User: The target is a HicA family addiction module toxin from Candidatus Lloydbacteria, possibly a single domain of it: MGEGYRRKINNCTPANVLSMFDRLGGFSTKECRRHTKVTHDKTSSATLVPRHSKINRHLLRDIIEDYLVAKLGFDEEEVYKNLKC

The starting binder is a nanobody: QVQLQESGGGLVQAGDSLRLSCAASGRTSSFATMGWFRQAPGKEREFVAASGSNTYYADSVKGRFTISRNNAKNTVYLQMNSLKPEDTAVYYCVALLLDLPLEELDPFAFFYWGQGTQVTVSS

Here is the predicted structure of the unmutated complex.
Amino acid sequence: MGEGYRRKINNCTPANVLSMFDRLGGFSTKECRRHTKVTHDKTSSATLVPRHSKINRHLLRDIIEDYLVAKLGFDEEEVYKNLKC
Amino acid sequence: QVQLQESGGGLVQAGDSLRLSCAASGRTSSFATMGWFRQAPGKEREFVAASGSNTYYADSVKGRFTISRNNAKNTVYLQMNSLKPEDTAVYYCVALLLDLPLEELDPFAFFYWGQGTQVTVSS
Repeated sequence: MGEGYRRKINNCTPANVLSMFDRLGGFSTKECRRHTKVTHDKTSSATLVPRHSKINRHLLRDIIEDYLVAKLGFDEEEVYKNLKC
Repeated sequence: QVQLQESGGGLVQAGDSLRLSCAASGRTSSFATMGWFRQAPGKEREFVAASGSNTYYADSVKGRFTISRNNAKNTVYLQMNSLKPEDTAVYYCVALLLDLPLEELDPFAFFYWGQGTQVTVSS
């Protein structure tokens, strides 16, 4: 994980993050009061994306590295290519 | 990497008490929500208790179980009093960076899970 990837996560909106999931494909979303629940269709494993304000960079890193990469096996570089903030 | 480690389970008699502990490691920021789920043999995982901005309990444990936290140690506790055979289950610690309302406390809302600790209550 290079320096440029870490800077990309500092100013992401909820919309930016949800768009990343849409570009990756294979996810379904459900809006809840404070969060959008994002479910991986094949495994039913889910994560939560806040609906308001900029996304905390530590939360976004956890979503990318722990959920998408470590748990679901996505390629880290590919995930970051689809994150457009 | 985040790890959750439960301890304190065991075999006890009905009416006894147990205290479960769960220590989180692998990150410097504290979790907004920590809590407990349990799974009895042949049943789905069910919510037990959660501590965040608010504290919540399943109806079946209200008045008997108390959740508490030590944020300096990244540790959550579950004090279980007046145990019943129906409380027999594997108890799982859970953690999340987000604060959740009661209606969102389901097994799929939590990403970080402990390995579980067995609690067996004999009659």

Where does it sit?

Advisor: Mainly through CDR3, it covers the target's basic loop at Arg33 and Arg34, strands carrying His35, Lys37 and Leu48, and a helical surface including Leu59, Asp62, Asp66 and Tyr67. Numbering runs sequentially along each chain, without an antibody scheme. All structures and binding effects here are computed rather than measured, and may be mistaken.

User: Binder Asp99 forms a salt bridge with target Arg34. Could D99Y boost predicted affinity?

Advisor: No, it is predicted to reduce binding, so the starting design remains the reference, the best so far, on which each mutant is built. The mutant cannot be placed reliably, but losing a negative charge beside the basic loop may be the cost.

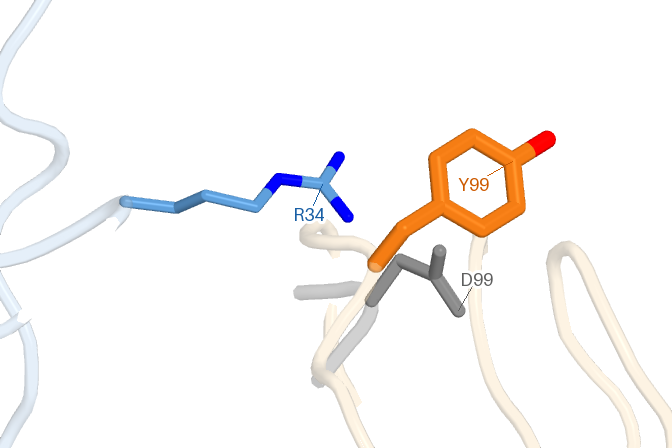
D99Y beside target Arg34, with the old side chain gray, the new one orange and target residues blue. Here and below, any dashes link polar atoms that lie close in one sampled model; the text follows the consensus of the predictions, so the two can differ.

User: Binder Glu104 rests against target Cys32 and hydrogen-bonds to His35. Is E104P a favorable change?

Advisor: No, the prediction is unfavorable. There is no dependable pose to inspect, though proline cannot supply that side-chain hydrogen bond and may distort CDR3.

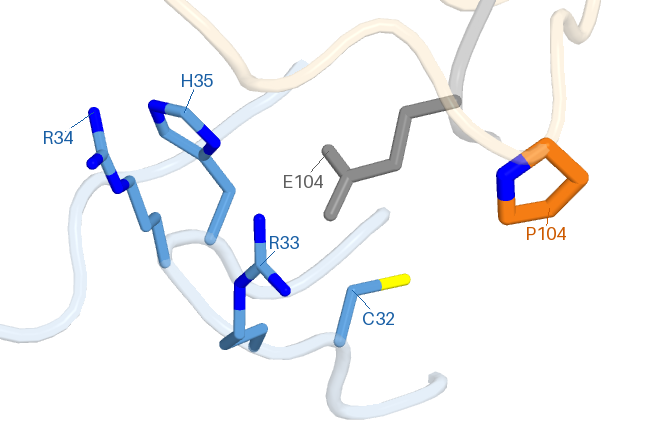
E104P laid onto the earlier pose, with target Cys32, Arg33, Arg34 and His35.

User: In CDR1, binder Arg27 pairs with target Asp62 near the like-charged Arg61, while Asp99 pairs with target Arg34. Does R27E with D99T weaken or strengthen the modelled association?

Advisor: It weakens it in the prediction, and the pose is uncertain. Glu27 might repel target Asp62, and Thr99 lacks the negative charge, but their effects cannot be separated.

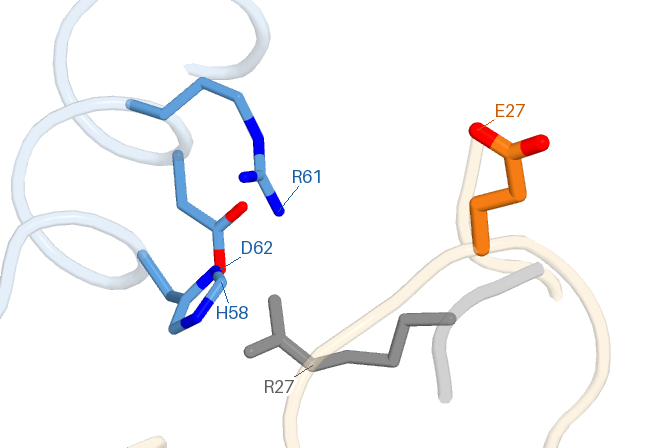
R27E laid onto the earlier pose, with target His58, Arg61 and Asp62.

User: Binder Ala109 grazes target Leu48, and Phe111 lies against target Asp66, Tyr67 and Lys71. In which direction do A109V and F111Y push predicted binding?

Advisor: Upward, and this mutant becomes the reference. Val109 meets target Lys37 and Leu48, Tyr111 keeps target Asp66 and Tyr67 but leaves Lys71, and binder Glu104 settles against target His35. Fuller packing may help, though this comparison credits neither mutation alone.

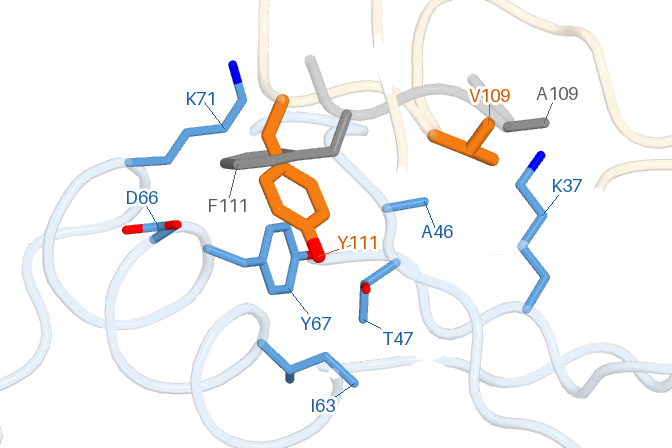
A109V and F111Y with target Lys37, Ala46, Thr47, Ile63, Asp66, Tyr67 and Lys71.

User: Binder Leu96, early in CDR3, only brushes target Leu48. Could L96H raise the expected affinity?

Advisor: Yes, the predicted gain is large, and His96 joins the reference. It too only brushes Leu48. Binder Leu97 trades target His58 for Asp62, and binder Glu104 replaces Leu100 against target Leu48. These small shifts do not explain so large a gain.

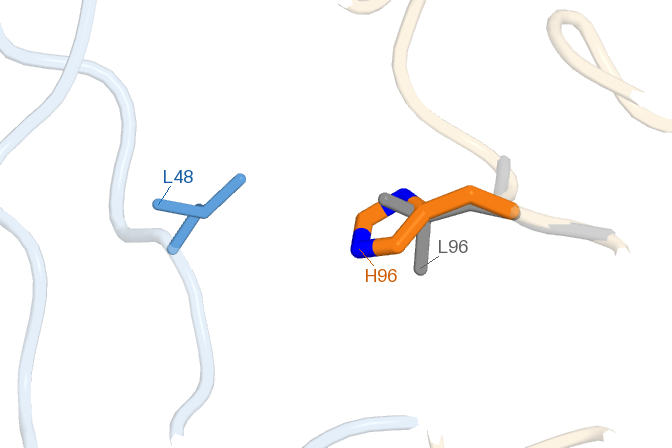
L96H beside target Leu48.

User: Binder Val109 sits against target Leu48. Would V109M be favorable?

Advisor: No, it is predicted to be strongly unfavorable. Met109 reaches target Lys37, Ala46, Thr47 and Leu48, while binder Glu104 loses its packing against target His35. The longer side chain probably crowds the strands and disturbs its neighbors.

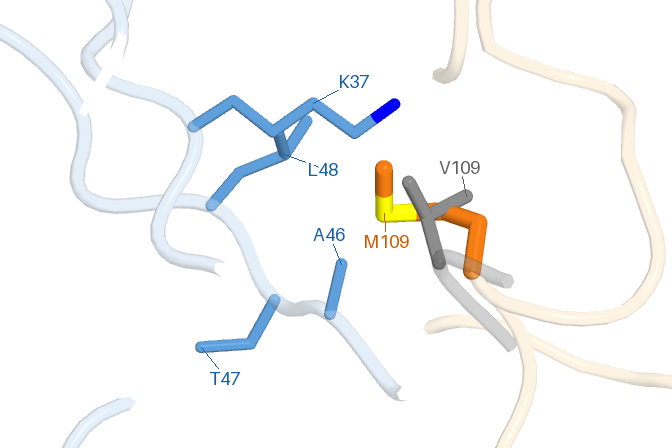
V109M with target Lys37, Ala46, Thr47 and Leu48.

User: Binder Leu100 now lightly touches target His35 and Leu48. Does L100I weaken or strengthen the computed association?

Advisor: It is predicted to weaken it, although Ile100 fits more closely against target Leu48. The contacts offer no clear cause; branching nearer the backbone may suit this loop poorly.

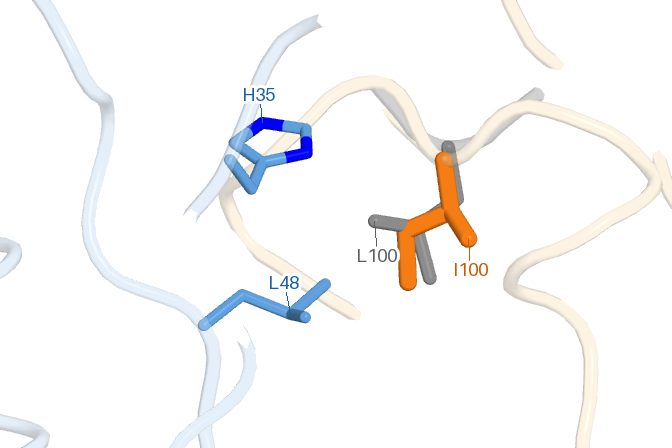
L100I with target His35 and Leu48.

User: Binder Phe108 lies on target Ser44 and Ser45, and its backbone hydrogen-bonds to that of Ala46. Which way does F108E push binding?

Advisor: Nowhere much; predicted binding stays put, and Phe108 is kept. Glu108 gives up the serine contacts but retains the backbone bond, suggesting the ring contributes little.

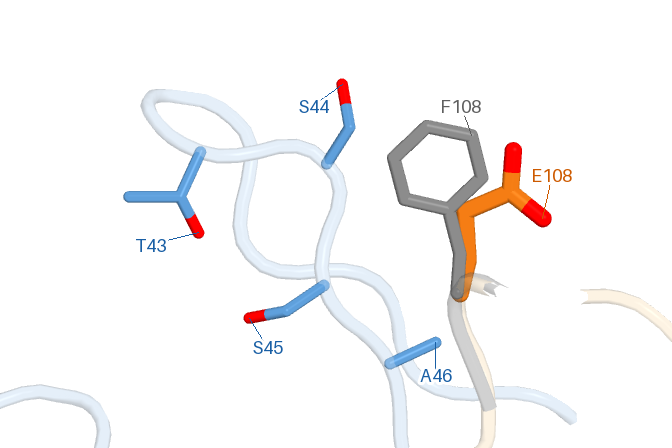
F108E with target Thr43, Ser44, Ser45 and Ala46.

User: Could reverting binder Val109, which leans on target Leu48, through V109A boost binding?

Advisor: No, predicted binding falls. Ala109 merely skims target Ala46, although binder Leu100 regains target Leu48. This isolates a benefit from valine, which seems to fill a space that alanine underfills and methionine overfills.

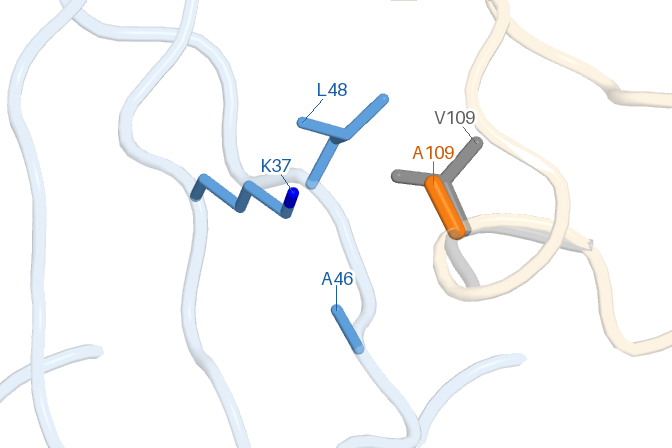
V109A with target Lys37, Ala46 and Leu48.

User: Is F108A favorable, given that it removes the binder ring covering target Ser44 and Ser45?

Advisor: It is predicted to be about neutral, so the reference stands. Ala108 still makes the backbone hydrogen bond to target Ala46, an interaction that needs no large side chain.

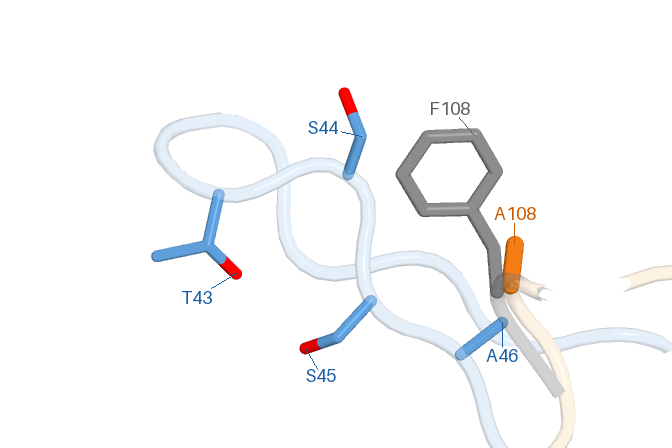
F108A with target Thr43, Ser44, Ser45 and Ala46.

User: Binder Tyr111 rests on target Asp66 and Tyr67. Does Y111K weaken or strengthen the association?

Advisor: It weakens the modelled association. Lys111 still touches those residues and adds a salt bridge to target Asp62. A flexible charged chain, costly to strip of water, is apparently a poor substitute for a broad aromatic ring against this helix.

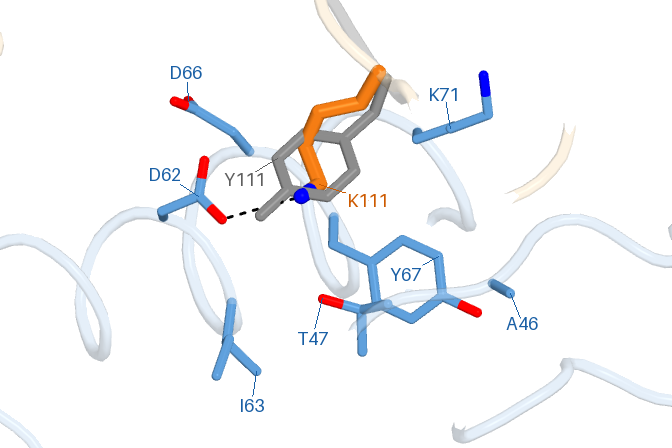
Y111K with target Ala46, Thr47, Asp62, Ile63, Asp66, Tyr67 and Lys71.

User: In which direction does F108L move binding, replacing the binder ring at target Ser44 and Ser45 with an aliphatic group?

Advisor: Neither; computed binding is about level, and the reference is unchanged. Leu108 touches target Ser44 and preserves the bond to Ala46. With glutamate and alanine also tolerated, the backbone appears to matter most here.

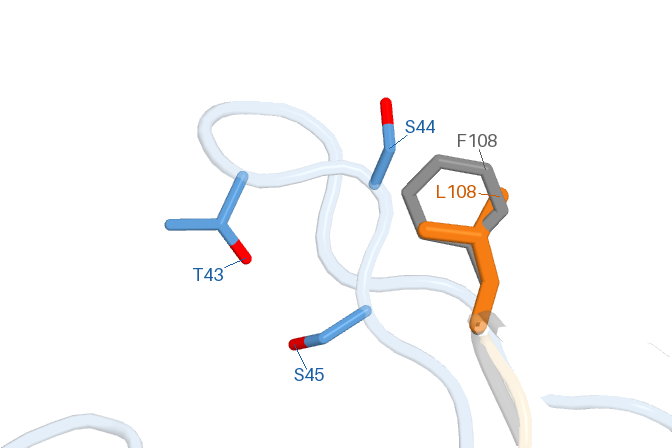
F108L with target Thr43, Ser44 and Ser45.

User: Binder Leu100 grazes target His35 and Leu48, while binder Glu104 presses against both and hydrogen-bonds to His35. Could L100I with E104Y boost affinity?

Advisor: No, predicted binding drops sharply. Ile100 just reaches target Leu48, and Tyr104 contacts target Cys32, Lys37 and Leu48 but loses His35. Binder Arg27 gains a salt bridge to target Asp66. Since L100I alone costs less, Tyr104 probably adds harm through its bulk or the lost hydrogen bond and charge.

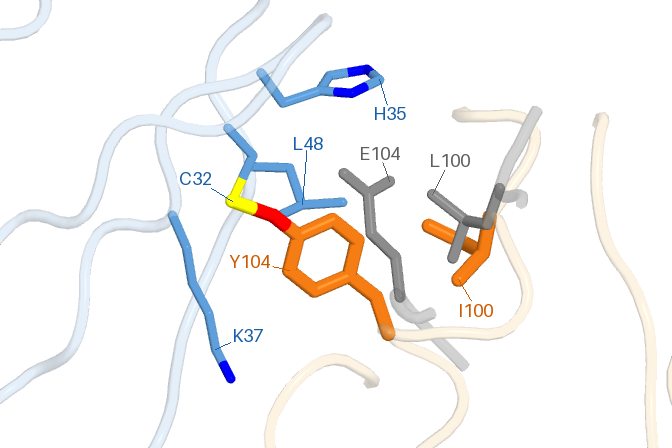
L100I and E104Y with target Cys32, His35, Lys37 and Leu48.

User: Binder Arg27 pairs with target Asp62, and Glu104 engages target His35 and Leu48. Is R27K with E104D favorable?

Advisor: It is neither favorable nor harmful in the prediction, and is not carried forward. Lys27 keeps the salt bridge, and Asp104 keeps the hydrogen bond to target His35 while shedding the packing. That suggests the acidic group matters more than chain length at 104.

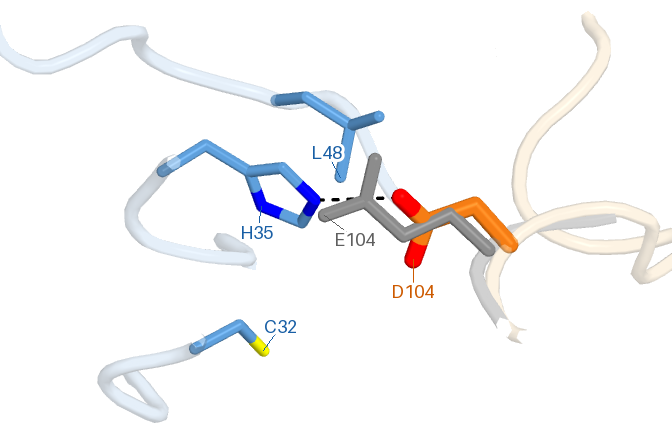
E104D with target Cys32, His35 and Leu48.

User: Binder Pro101 makes only glancing contact with target Arg34. Does P101D weaken or strengthen the association?

Advisor: It is predicted to strengthen it, making this the new reference. Asp101 forms salt bridges with target Arg33 and Arg34, so matching the loop's positive charge is the likely reason. Elsewhere, binder Arg27 pairs with target Asp66, His96 closes on target Leu48, and Glu103 meets target Cys32.

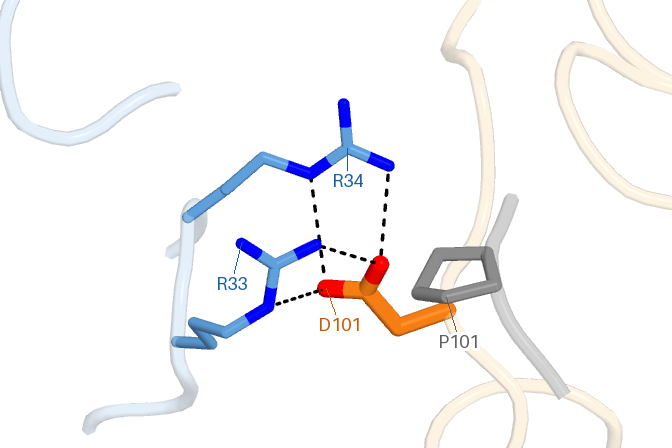
P101D with target Arg33 and Arg34.

User: Binder Arg27 now bridges target Asp62 and Asp66 near Arg61, and Leu98 nestles among target His35, Leu48, Pro50 and Leu59. Which way do R27N and L98F push binding?

Advisor: Downward, by prediction. Asn27 has no lasting contact, and Phe98 exchanges target Leu59 for Ile63. Target Asp62 gains hydrogen bonds from binder Thr28 and Ser29 but loses that from binder Tyr112. The ring may fit the hydrophobic patch poorly, though either mutation could be responsible.

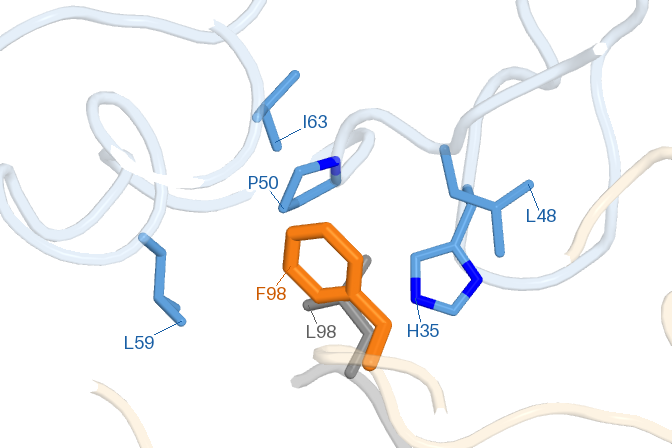
L98F with target His35, Leu48, Pro50, Leu59 and Ile63.

User: Binder Asp99 holds target Arg34 through packing, a salt bridge and a backbone hydrogen bond, while Arg27 pairs with target Asp62 and Asp66. Could R27K with D99E boost affinity?

Advisor: No, binding is expected to stay level, so the reference holds. Lys27 has no stable partner, and Glu99 keeps only the backbone bond to target Arg34. These particular salt bridges thus seem dispensable, although a negative charge near the basic loop may still count.

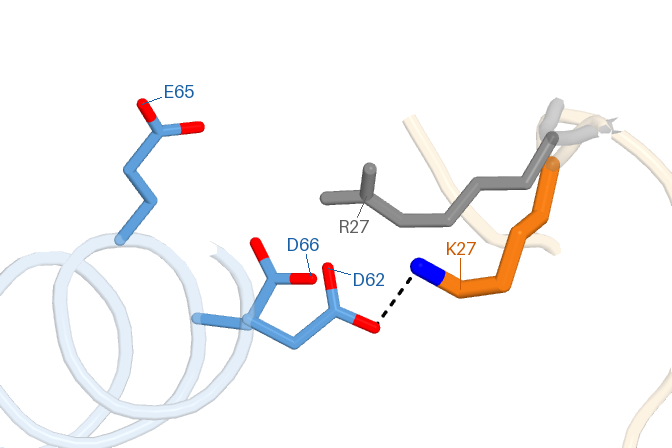
R27K with target Asp62, Glu65 and Asp66.

User: With binder Arg27 at those same target aspartates and Leu98 among target His35, Leu48, Pro50 and Leu59, is R27I with L98F favorable?

Advisor: No, the predicted loss is large. Ile27 makes no sustained contact, while Phe98 keeps leucine's partners and adds target Val49. Both Phe98 mutants fare poorly, which casts suspicion on the ring without isolating it. They differ only at 27, suggesting that hydrophobic isoleucine suits that charged neighborhood less than asparagine does.

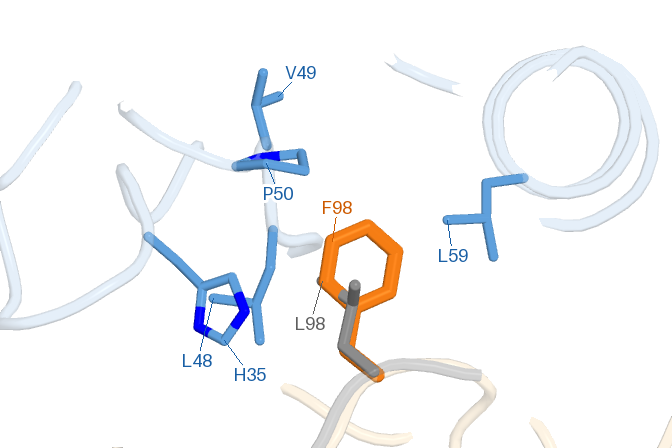
L98F with target His35, Leu48, Val49, Pro50 and Leu59.

User: Which design is best overall?

Advisor: The one carrying L96H, P101D, A109V and F111Y: QVQLQESGGGLVQAGDSLRLSCAASGRTSSFATMGWFRQAPGKEREFVAASGSNTYYADSVKGRFTISRNNAKNTVYLQMNSLKPEDTAVYYCVAHLLDLDLEELDPFVFYYWGQGTQVTVSS

It is predicted to bind far better than the start, with a confidently modelled interface.

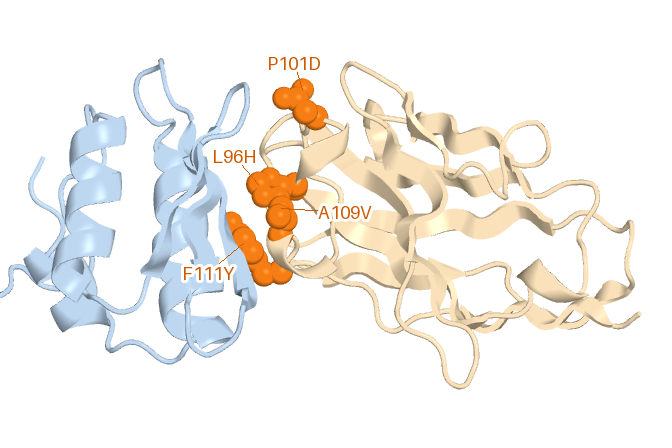
The whole final complex, with the target pale blue, the binder pale orange and side chains that differ from the start as orange spheres.

User: What does this target want from a binder?

Advisor: The predictions favor an acidic CDR3 facing the target's basic residues. Binder Asp101 pairs with target Arg33 and Arg34, an acid at 99 stays near target Arg34, and an acid at 104 hydrogen-bonds to target His35. Binder Asp106, never varied, pairs with target Lys37.

Around target Leu48, they favor a close fit of shape: valine at binder 109, leucine at 100 and probably 98, and histidine at 96, whose large benefit remains unexplained. Against the target's helix they favor an aromatic residue at binder 111, alongside the untested Leu97 and Tyr112. Binder 108 seems to work through its backbone and accepts varied side chains, while 27 appears to accept arginine or lysine.

They argue against removing the acids at binder 99 or 104, alanine or methionine at 109, isoleucine at 100, lysine at 111, and phenylalanine at 98 combined with an uncharged residue at 27. Extra contacts alone do not promise better predicted binding.